Researcher: The target is a DUF2249 domain-containing protein from Opitutaceae bacterium, possibly one domain of a longer chain.
Target sequence: MPDTTTLPEELFDARQLPCEIKRPAVIARCCQLPLGRSFIFLNGHDPVPLRRHLDQTFPGCFRWEPLACEEADSIRLRVTKTAEPVGGFGEAASFSCS
The binder is a nanobody.
Starting nanobody sequence: QVQLQESGGGLVQAGGSLRLSCAASGSIISNNLVGWYRQAPGKQREFVAISIGLDVEYAGSVKGRFTISRDNAKNTVYLQMNSLEPEDTAVYYCNVQDNRGSYWGQGTQVTVSA
Where does it sit on the target?

Modeller: On a patch built from three kinds of structure. Target helices supply Ile21, Pro24, Ala25, Ala28, Arg29 and Gln32; a strand supplies Leu11, Phe12 and Asp13; loops supply Pro8, Glu9, Glu10, Gln16, Leu17 and Pro18. So there is a greasy center, with charged and polar groups around it. Every structure and outcome here is a model's prediction, and no experiment has tested any of them.

Researcher: What does the nanobody place there at the start?

Modeller: In CDR1, Leu33 rests on target Phe12. In CDR2, Ile50 covers Leu17, Ile52 reaches Phe12, Ala25 and Arg29, Asp55 lies on Ala28, and Glu57 meets Ile21 and Pro24. In CDR3, Gln97 holds Asp13 and Asn99 touches Pro8. Framework residues help too: Phe47 sits against Leu17, Pro18 and Ile21, while Tyr37 and Trp104 lie on Gln16. This is the first baseline.

Researcher: Take a CDR2 mutant first, Ile50Gly + Ile52Val + Gly53Ser. How does it compare?

Modeller: Computed binding goes down sharply, so the baseline stays. Before the edits, Ile50 covers target Leu17, Ile52 touches Phe12, Ala25 and Arg29 while its backbone hydrogen-bonds to Gln32, and Gly53 only skims Gln32. For the mutant, the model finds no placement it trusts, so there are no new contacts to read. Glycine has no side chain to cover Leu17, which may contribute, but three edits arrive together and the blame can't be divided.

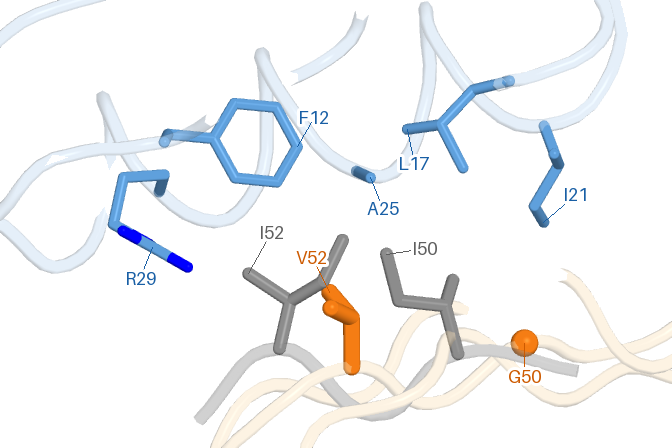
Ile50Gly and Ile52Val beside target residues Phe12, Leu17, Ile21, Ala25 and Arg29, with the old side chains gray, the new ones orange and the target blue. Dashes in these pictures mark polar contacts in a single prediction; the text follows the consensus of the predictions, so the two can differ.

Researcher: Next, CDR1. What does Asn31Arg do?

Modeller: It comes out behind in the prediction, by a plain margin, and isn't kept. Asn31 sits at the edge, with only light contact to the target's Glu10 and Arg29. Arginine could in principle attract Glu10, but it also brings a positive charge near Arg29, and that repulsion may be the cost. The mutant's pose is too uncertain to check this.

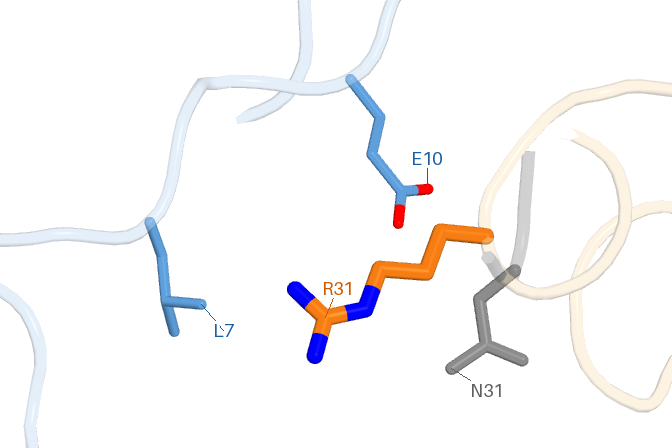
Asn31Arg laid onto the earlier design's pose, near target residues Leu7 and Glu10.

Researcher: Back in CDR2, how does Leu54Val fare?

Modeller: It is favored by the calculation, and it becomes the new baseline. The contacts explain little: residue 54 grazes target Gln32 both before and after. The one recorded gain is elsewhere, where the binder's Asn31 now rests against Glu10. Why a smaller side chain at 54 should help remains open.

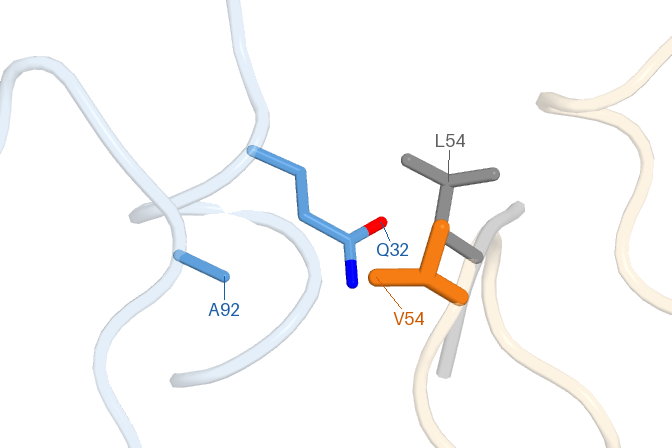
Leu54Val with target residues Gln32 and Ala92.

Researcher: With Val54 in place, consider Ile52Val + Asp55Glu + Asn99Ser, which spans CDR2 and CDR3.

Modeller: A predicted gain, and all three edits are carried forward. Val52 keeps its contact with target Ala25, Ala28 and Arg29 and its backbone hydrogen bond to Gln32, and it now reaches Phe12 as well. Glu55 still lies on Ala28 but gives up the hydrogen bond Asp55 made to Gln32. Ser99 keeps everything Asn99 had: contact with Pro8 and Glu10, and a backbone hydrogen bond to Glu10. The contact with Phe12 may help, but no single edit can be given the credit.

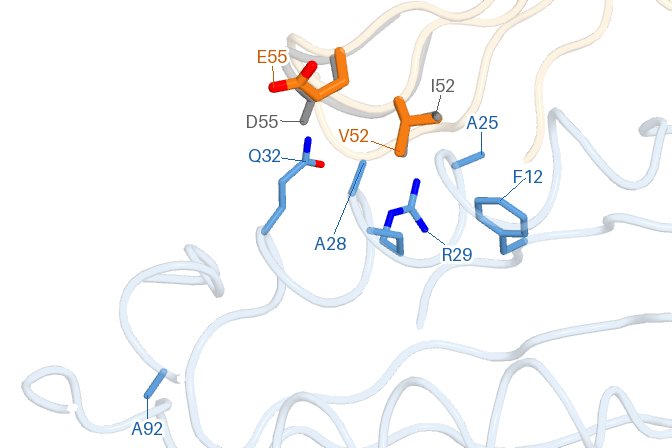
Ile52Val and Asp55Glu near target residues Phe12, Ala25, Ala28, Arg29, Gln32 and Ala92.

Researcher: Residue 33 faces Phe12. What about Leu33Met, one greasy side chain for another?

Modeller: It is computed to be strongly unfavorable, so Leu33 stays. Met33 still touches target Phe12, but its neighbor Val52 loses contact with both Phe12 and Ala25. Methionine is longer and more flexible than leucine, so it may disturb the packing around it.

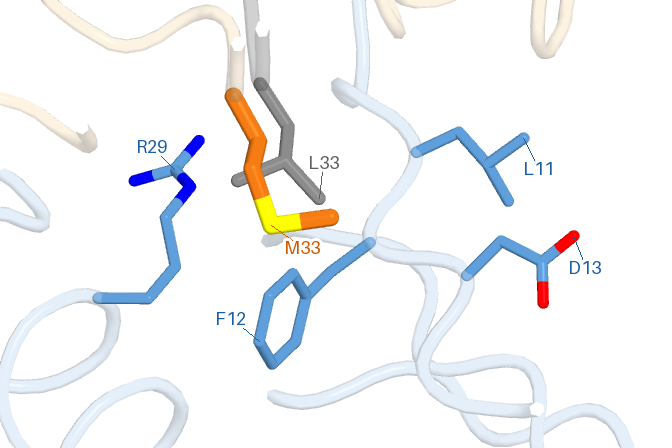
Leu33Met among target residues Leu11, Phe12, Asp13 and Arg29.

Researcher: And a polar side chain at the same place, Leu33Asn?

Modeller: Computed binding goes up, and Asn33 joins the baseline. It keeps the contact with target Phe12 and adds a hydrogen bond to Arg29, which leucine's hydrocarbon side chain can't make. Val54 also gains a backbone hydrogen bond to Gln32. The likely reason is that asparagine serves both neighbors, the ring and the charged group.

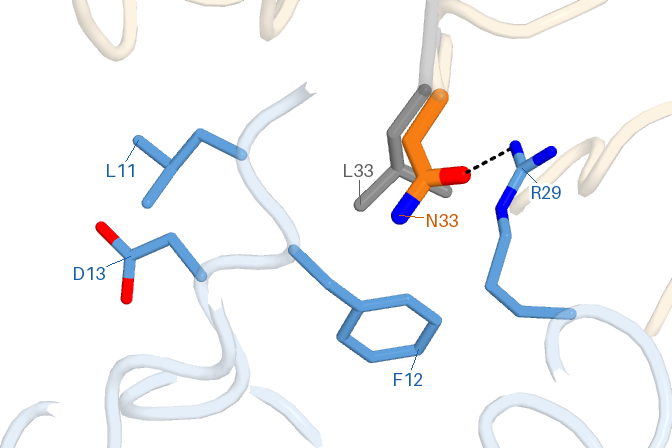
Leu33Asn among target residues Leu11, Phe12, Asp13 and Arg29.

Researcher: Now a mutant with Asn31Arg + Asn33Lys + Asp98Leu.

Modeller: A large predicted loss; none of the edits is kept. In the baseline, Asn31 rests on target Glu10 and its backbone hydrogen-bonds to Arg29, Asn33 touches Phe12 and hydrogen-bonds to Arg29, and Asp98 pairs backbone to backbone with Leu11. The mutant has no reliable pose. Two added positive charges close to Arg29 are a plausible cause, though the edits aren't separated here.

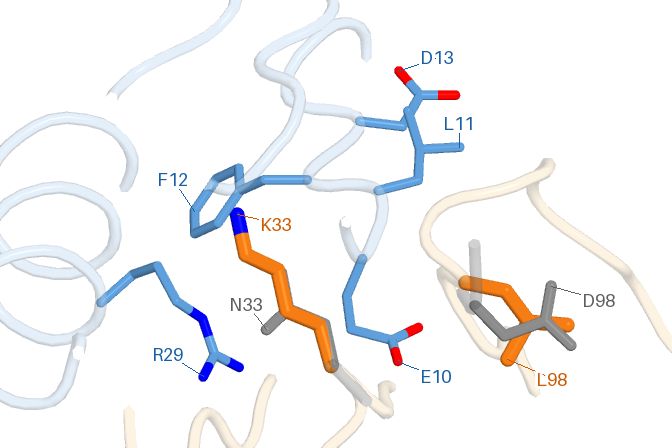
Asn33Lys and Asp98Leu laid onto the earlier design's pose, near target residues Glu10, Leu11, Phe12, Asp13 and Arg29.

Researcher: In CDR3, what happens with Gln97Ala?

Modeller: It is strongly disfavored by the calculation, and Gln97 remains. Its side chain lies against target Asp13 and hydrogen-bonds to that residue's backbone. Alanine is too short and has no polar group to do this, which probably accounts for the loss, although the mutant's own pose is unclear.

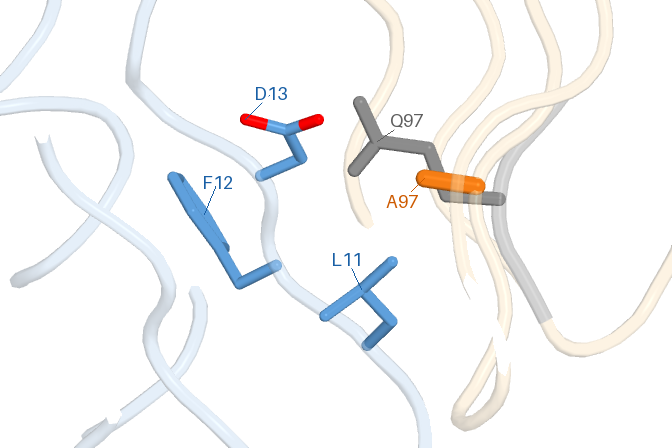
Gln97Ala laid onto the earlier design's pose, near target residues Leu11, Phe12 and Asp13.

Researcher: Position 54 again, this time Val54Tyr.

Modeller: Essentially no change in the prediction, so valine stays. Tyr54 keeps the backbone hydrogen bond to target Gln32 and lays its ring on that residue too. The extra contact appears to be worth little.

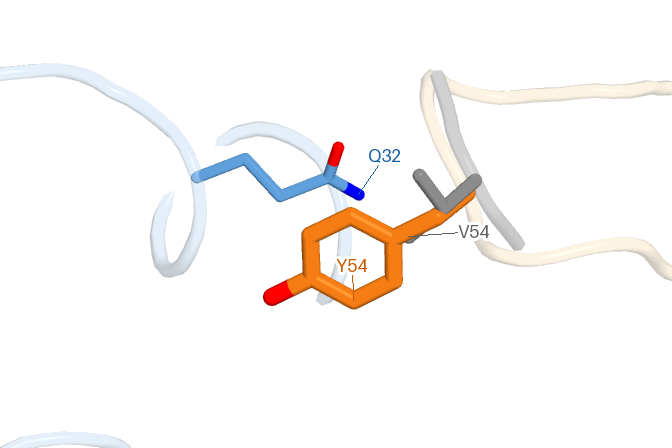
Val54Tyr beside target residue Gln32.

Researcher: And Ile29Val, in CDR1?

Modeller: The calculation is indifferent, and the baseline keeps Ile29. Isoleucine only brushes target Glu10, and valine has no steady contact at all. With so little touching in the first place, a small trim has little to lose.

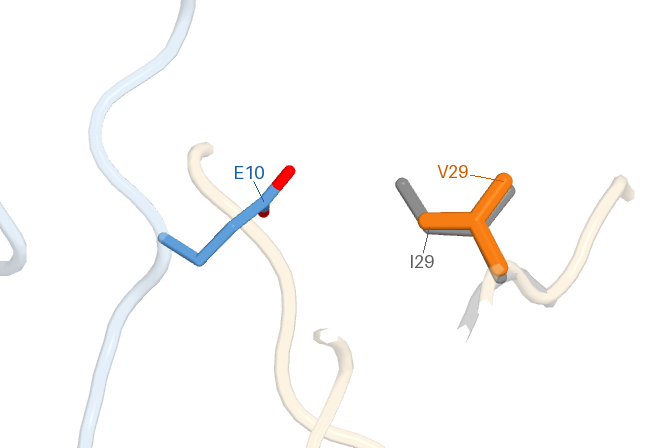
Ile29Val near target residue Glu10.

Researcher: Gly53 has no side chain. What does Gly53Phe do?

Modeller: It comes out far behind in the prediction, and Gly53 is retained. Phe53 does gain contact with target Gln32, where glycine merely skims Gln32 and Arg29. Yet two hydrogen bonds disappear: Asn33 to Arg29, and Val54's backbone to Gln32. The bulky ring may push the loop away from its better position.

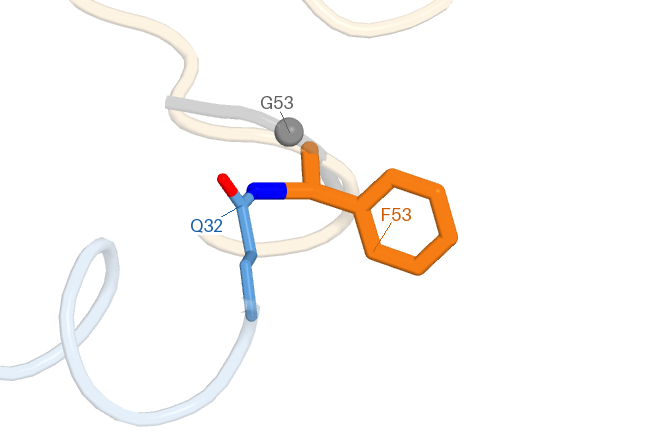
Gly53Phe beside target residue Gln32.

Researcher: Ser102, in CDR3, lies near Leu11 and Asp13. What about Ser102Ile?

Modeller: Computed binding falls steeply, and the serine stays. Ser102 makes only slight contact with those two target residues, so no lost contact explains the drop. Isoleucine is larger and greasy, which may suit the space beside charged Asp13 poorly, but with no dependable pose that stays a guess.

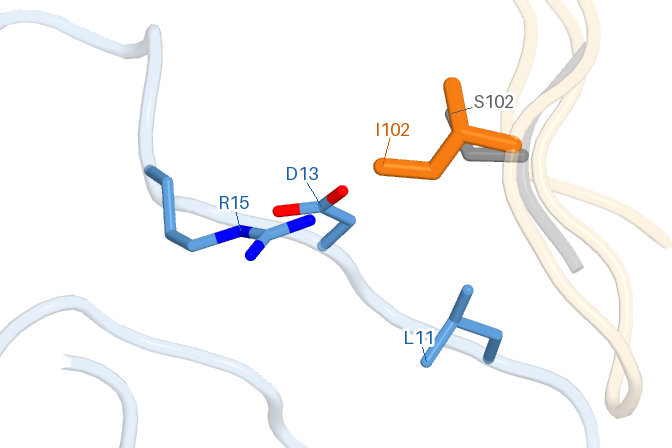
Ser102Ile laid onto the earlier design's pose, near target residues Leu11, Asp13 and Arg15.

Researcher: Val52 is at the center. How does Val52Gln compare?

Modeller: It is computed to be highly unfavorable, so Val52 stays. Valine touches target Phe12, Ala25, Ala28 and Arg29, with its backbone bonded to Gln32. Glutamine puts a longer, polar side chain among mostly greasy neighbors, a likely mismatch. The model can't place the mutant confidently.

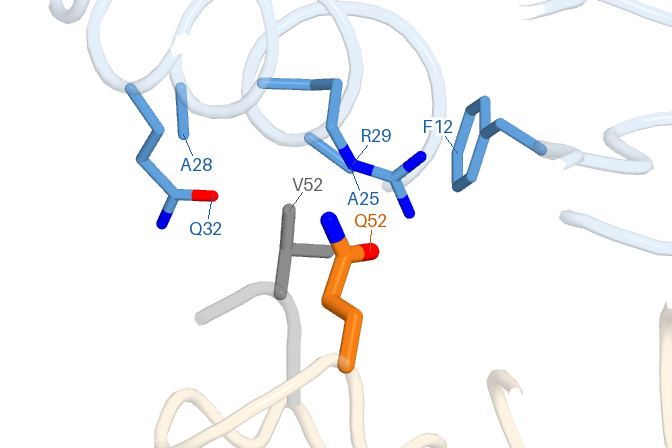
Val52Gln among target residues Phe12, Ala25, Ala28, Arg29 and Gln32.

Researcher: Another combination: Asn32Asp + Ile50Phe + Asp98Pro.

Modeller: A heavy predicted loss, and the baseline is unchanged. It gives up a sound arrangement: Asn32 hydrogen-bonds to target Glu10, Ile50 covers Leu17, and Asp98 pairs through its backbone with Leu11. Aspartate facing Glu10 would set two negative charges together, one possible cause among three edits that can't be told apart. No trustworthy pose emerges.

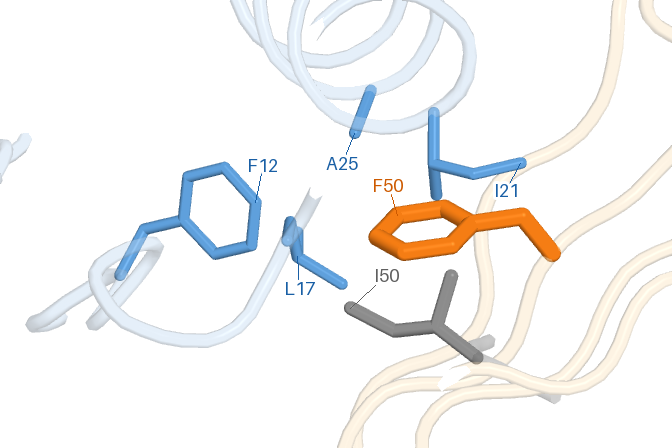
Ile50Phe near target residues Phe12, Leu17, Ile21 and Ala25.

Researcher: Threonine is close to valine in size. What about Val52Thr?

Modeller: It is disfavored by the calculation, plainly though less severely than glutamine, and isn't kept. Thr52 loses valine's contacts with target Phe12, Ala25 and Ala28, and its backbone bonds to Arg29 instead of Gln32. Val54 now touches Gln32 but loses its backbone hydrogen bond there; Ser102 gains contact with Asp13, and Glu57 loses Pro24. Since the sizes are similar, threonine's polarity is the likelier problem.

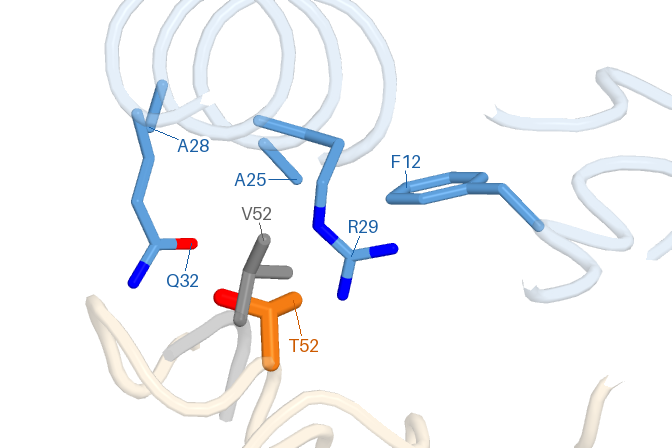
Val52Thr among target residues Phe12, Ala25, Ala28, Arg29 and Gln32.

Researcher: Asp98Leu was part of an earlier mutant. What does it do alone?

Modeller: It is neither favorable nor unfavorable to any real degree, so Asp98 stays. The backbone pairing with target Leu11 is gone, and Leu98 just grazes Glu10 and Leu11, while Ser102 gains contact with Asp13. That gain may offset the loss. It also suggests Asp98Leu alone doesn't account for the earlier mutant's collapse.

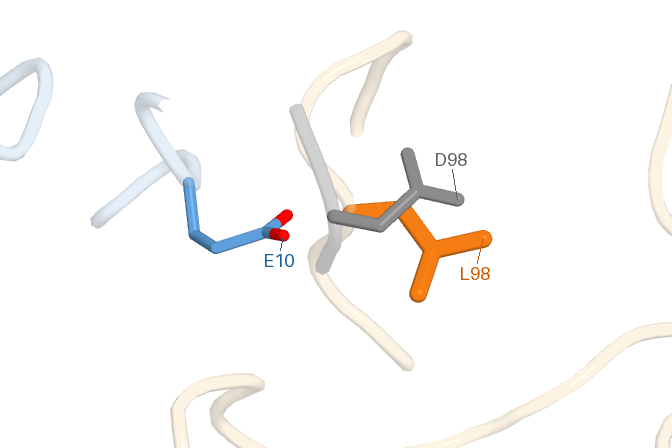
Asp98Leu near target residue Glu10.

Researcher: And Asn33Arg?

Modeller: A large predicted loss, and Asn33 stays. Asparagine touches target Phe12 and hydrogen-bonds to Arg29; arginine would set a positive charge against Arg29's own. Repulsion is the natural inference, though the pose is again unresolved.

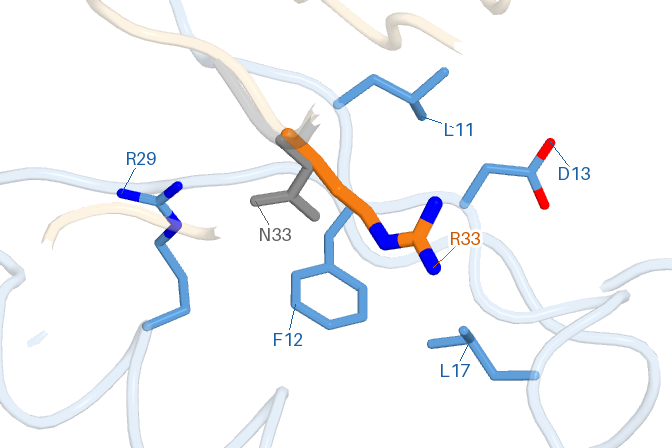
Asn33Arg laid onto the earlier design's pose, near target residues Leu11, Phe12, Asp13, Leu17 and Arg29.

Researcher: Which design is best overall, then?

Modeller: The baseline carrying Leu33Asn + Ile52Val + Leu54Val + Asp55Glu + Asn99Ser. It is predicted to bind far better than the start, with a confidently modelled interface.
Best design sequence: QVQLQESGGGLVQAGGSLRLSCAASGSIISNNNVGWYRQAPGKQREFVAISVGVEVEYAGSVKGRFTISRDNAKNTVYLQMNSLEPEDTAVYYCNVQDSRGSYWGQGTQVTVSA

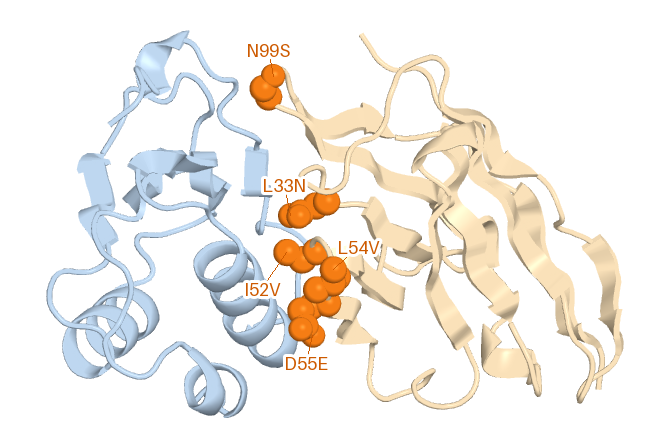
The whole final complex, with the target pale blue, the nanobody pale orange and the side chains that differ from the start shown as orange spheres.

Researcher: What does this target want from a binder?

Modeller: The predictions favor a small, greasy side chain at binder position 52, facing target Phe12, Ala25 and Ala28: valine serves well, while threonine and glutamine lose. At 33 they favor asparagine, which reaches both Phe12 and Arg29; leucine is workable, methionine and arginine are poor. At 97 they favor glutamine, for its hold on Asp13's backbone.

Positive charge near Arg29 is best avoided: arginine fails at 33 and also loses at 31. Bulk is risky at 53, where phenylalanine costs hydrogen bonds, and isoleucine does badly at 102. Positions 29, 54 and 98 are more forgiving, since valine, tyrosine and leucine there, respectively, change little. Ile50 on Leu17 looks worth keeping, but it was only changed alongside other residues, so that advice is tentative. So is any credit to Glu55 or Ser99, which arrived together with Val52.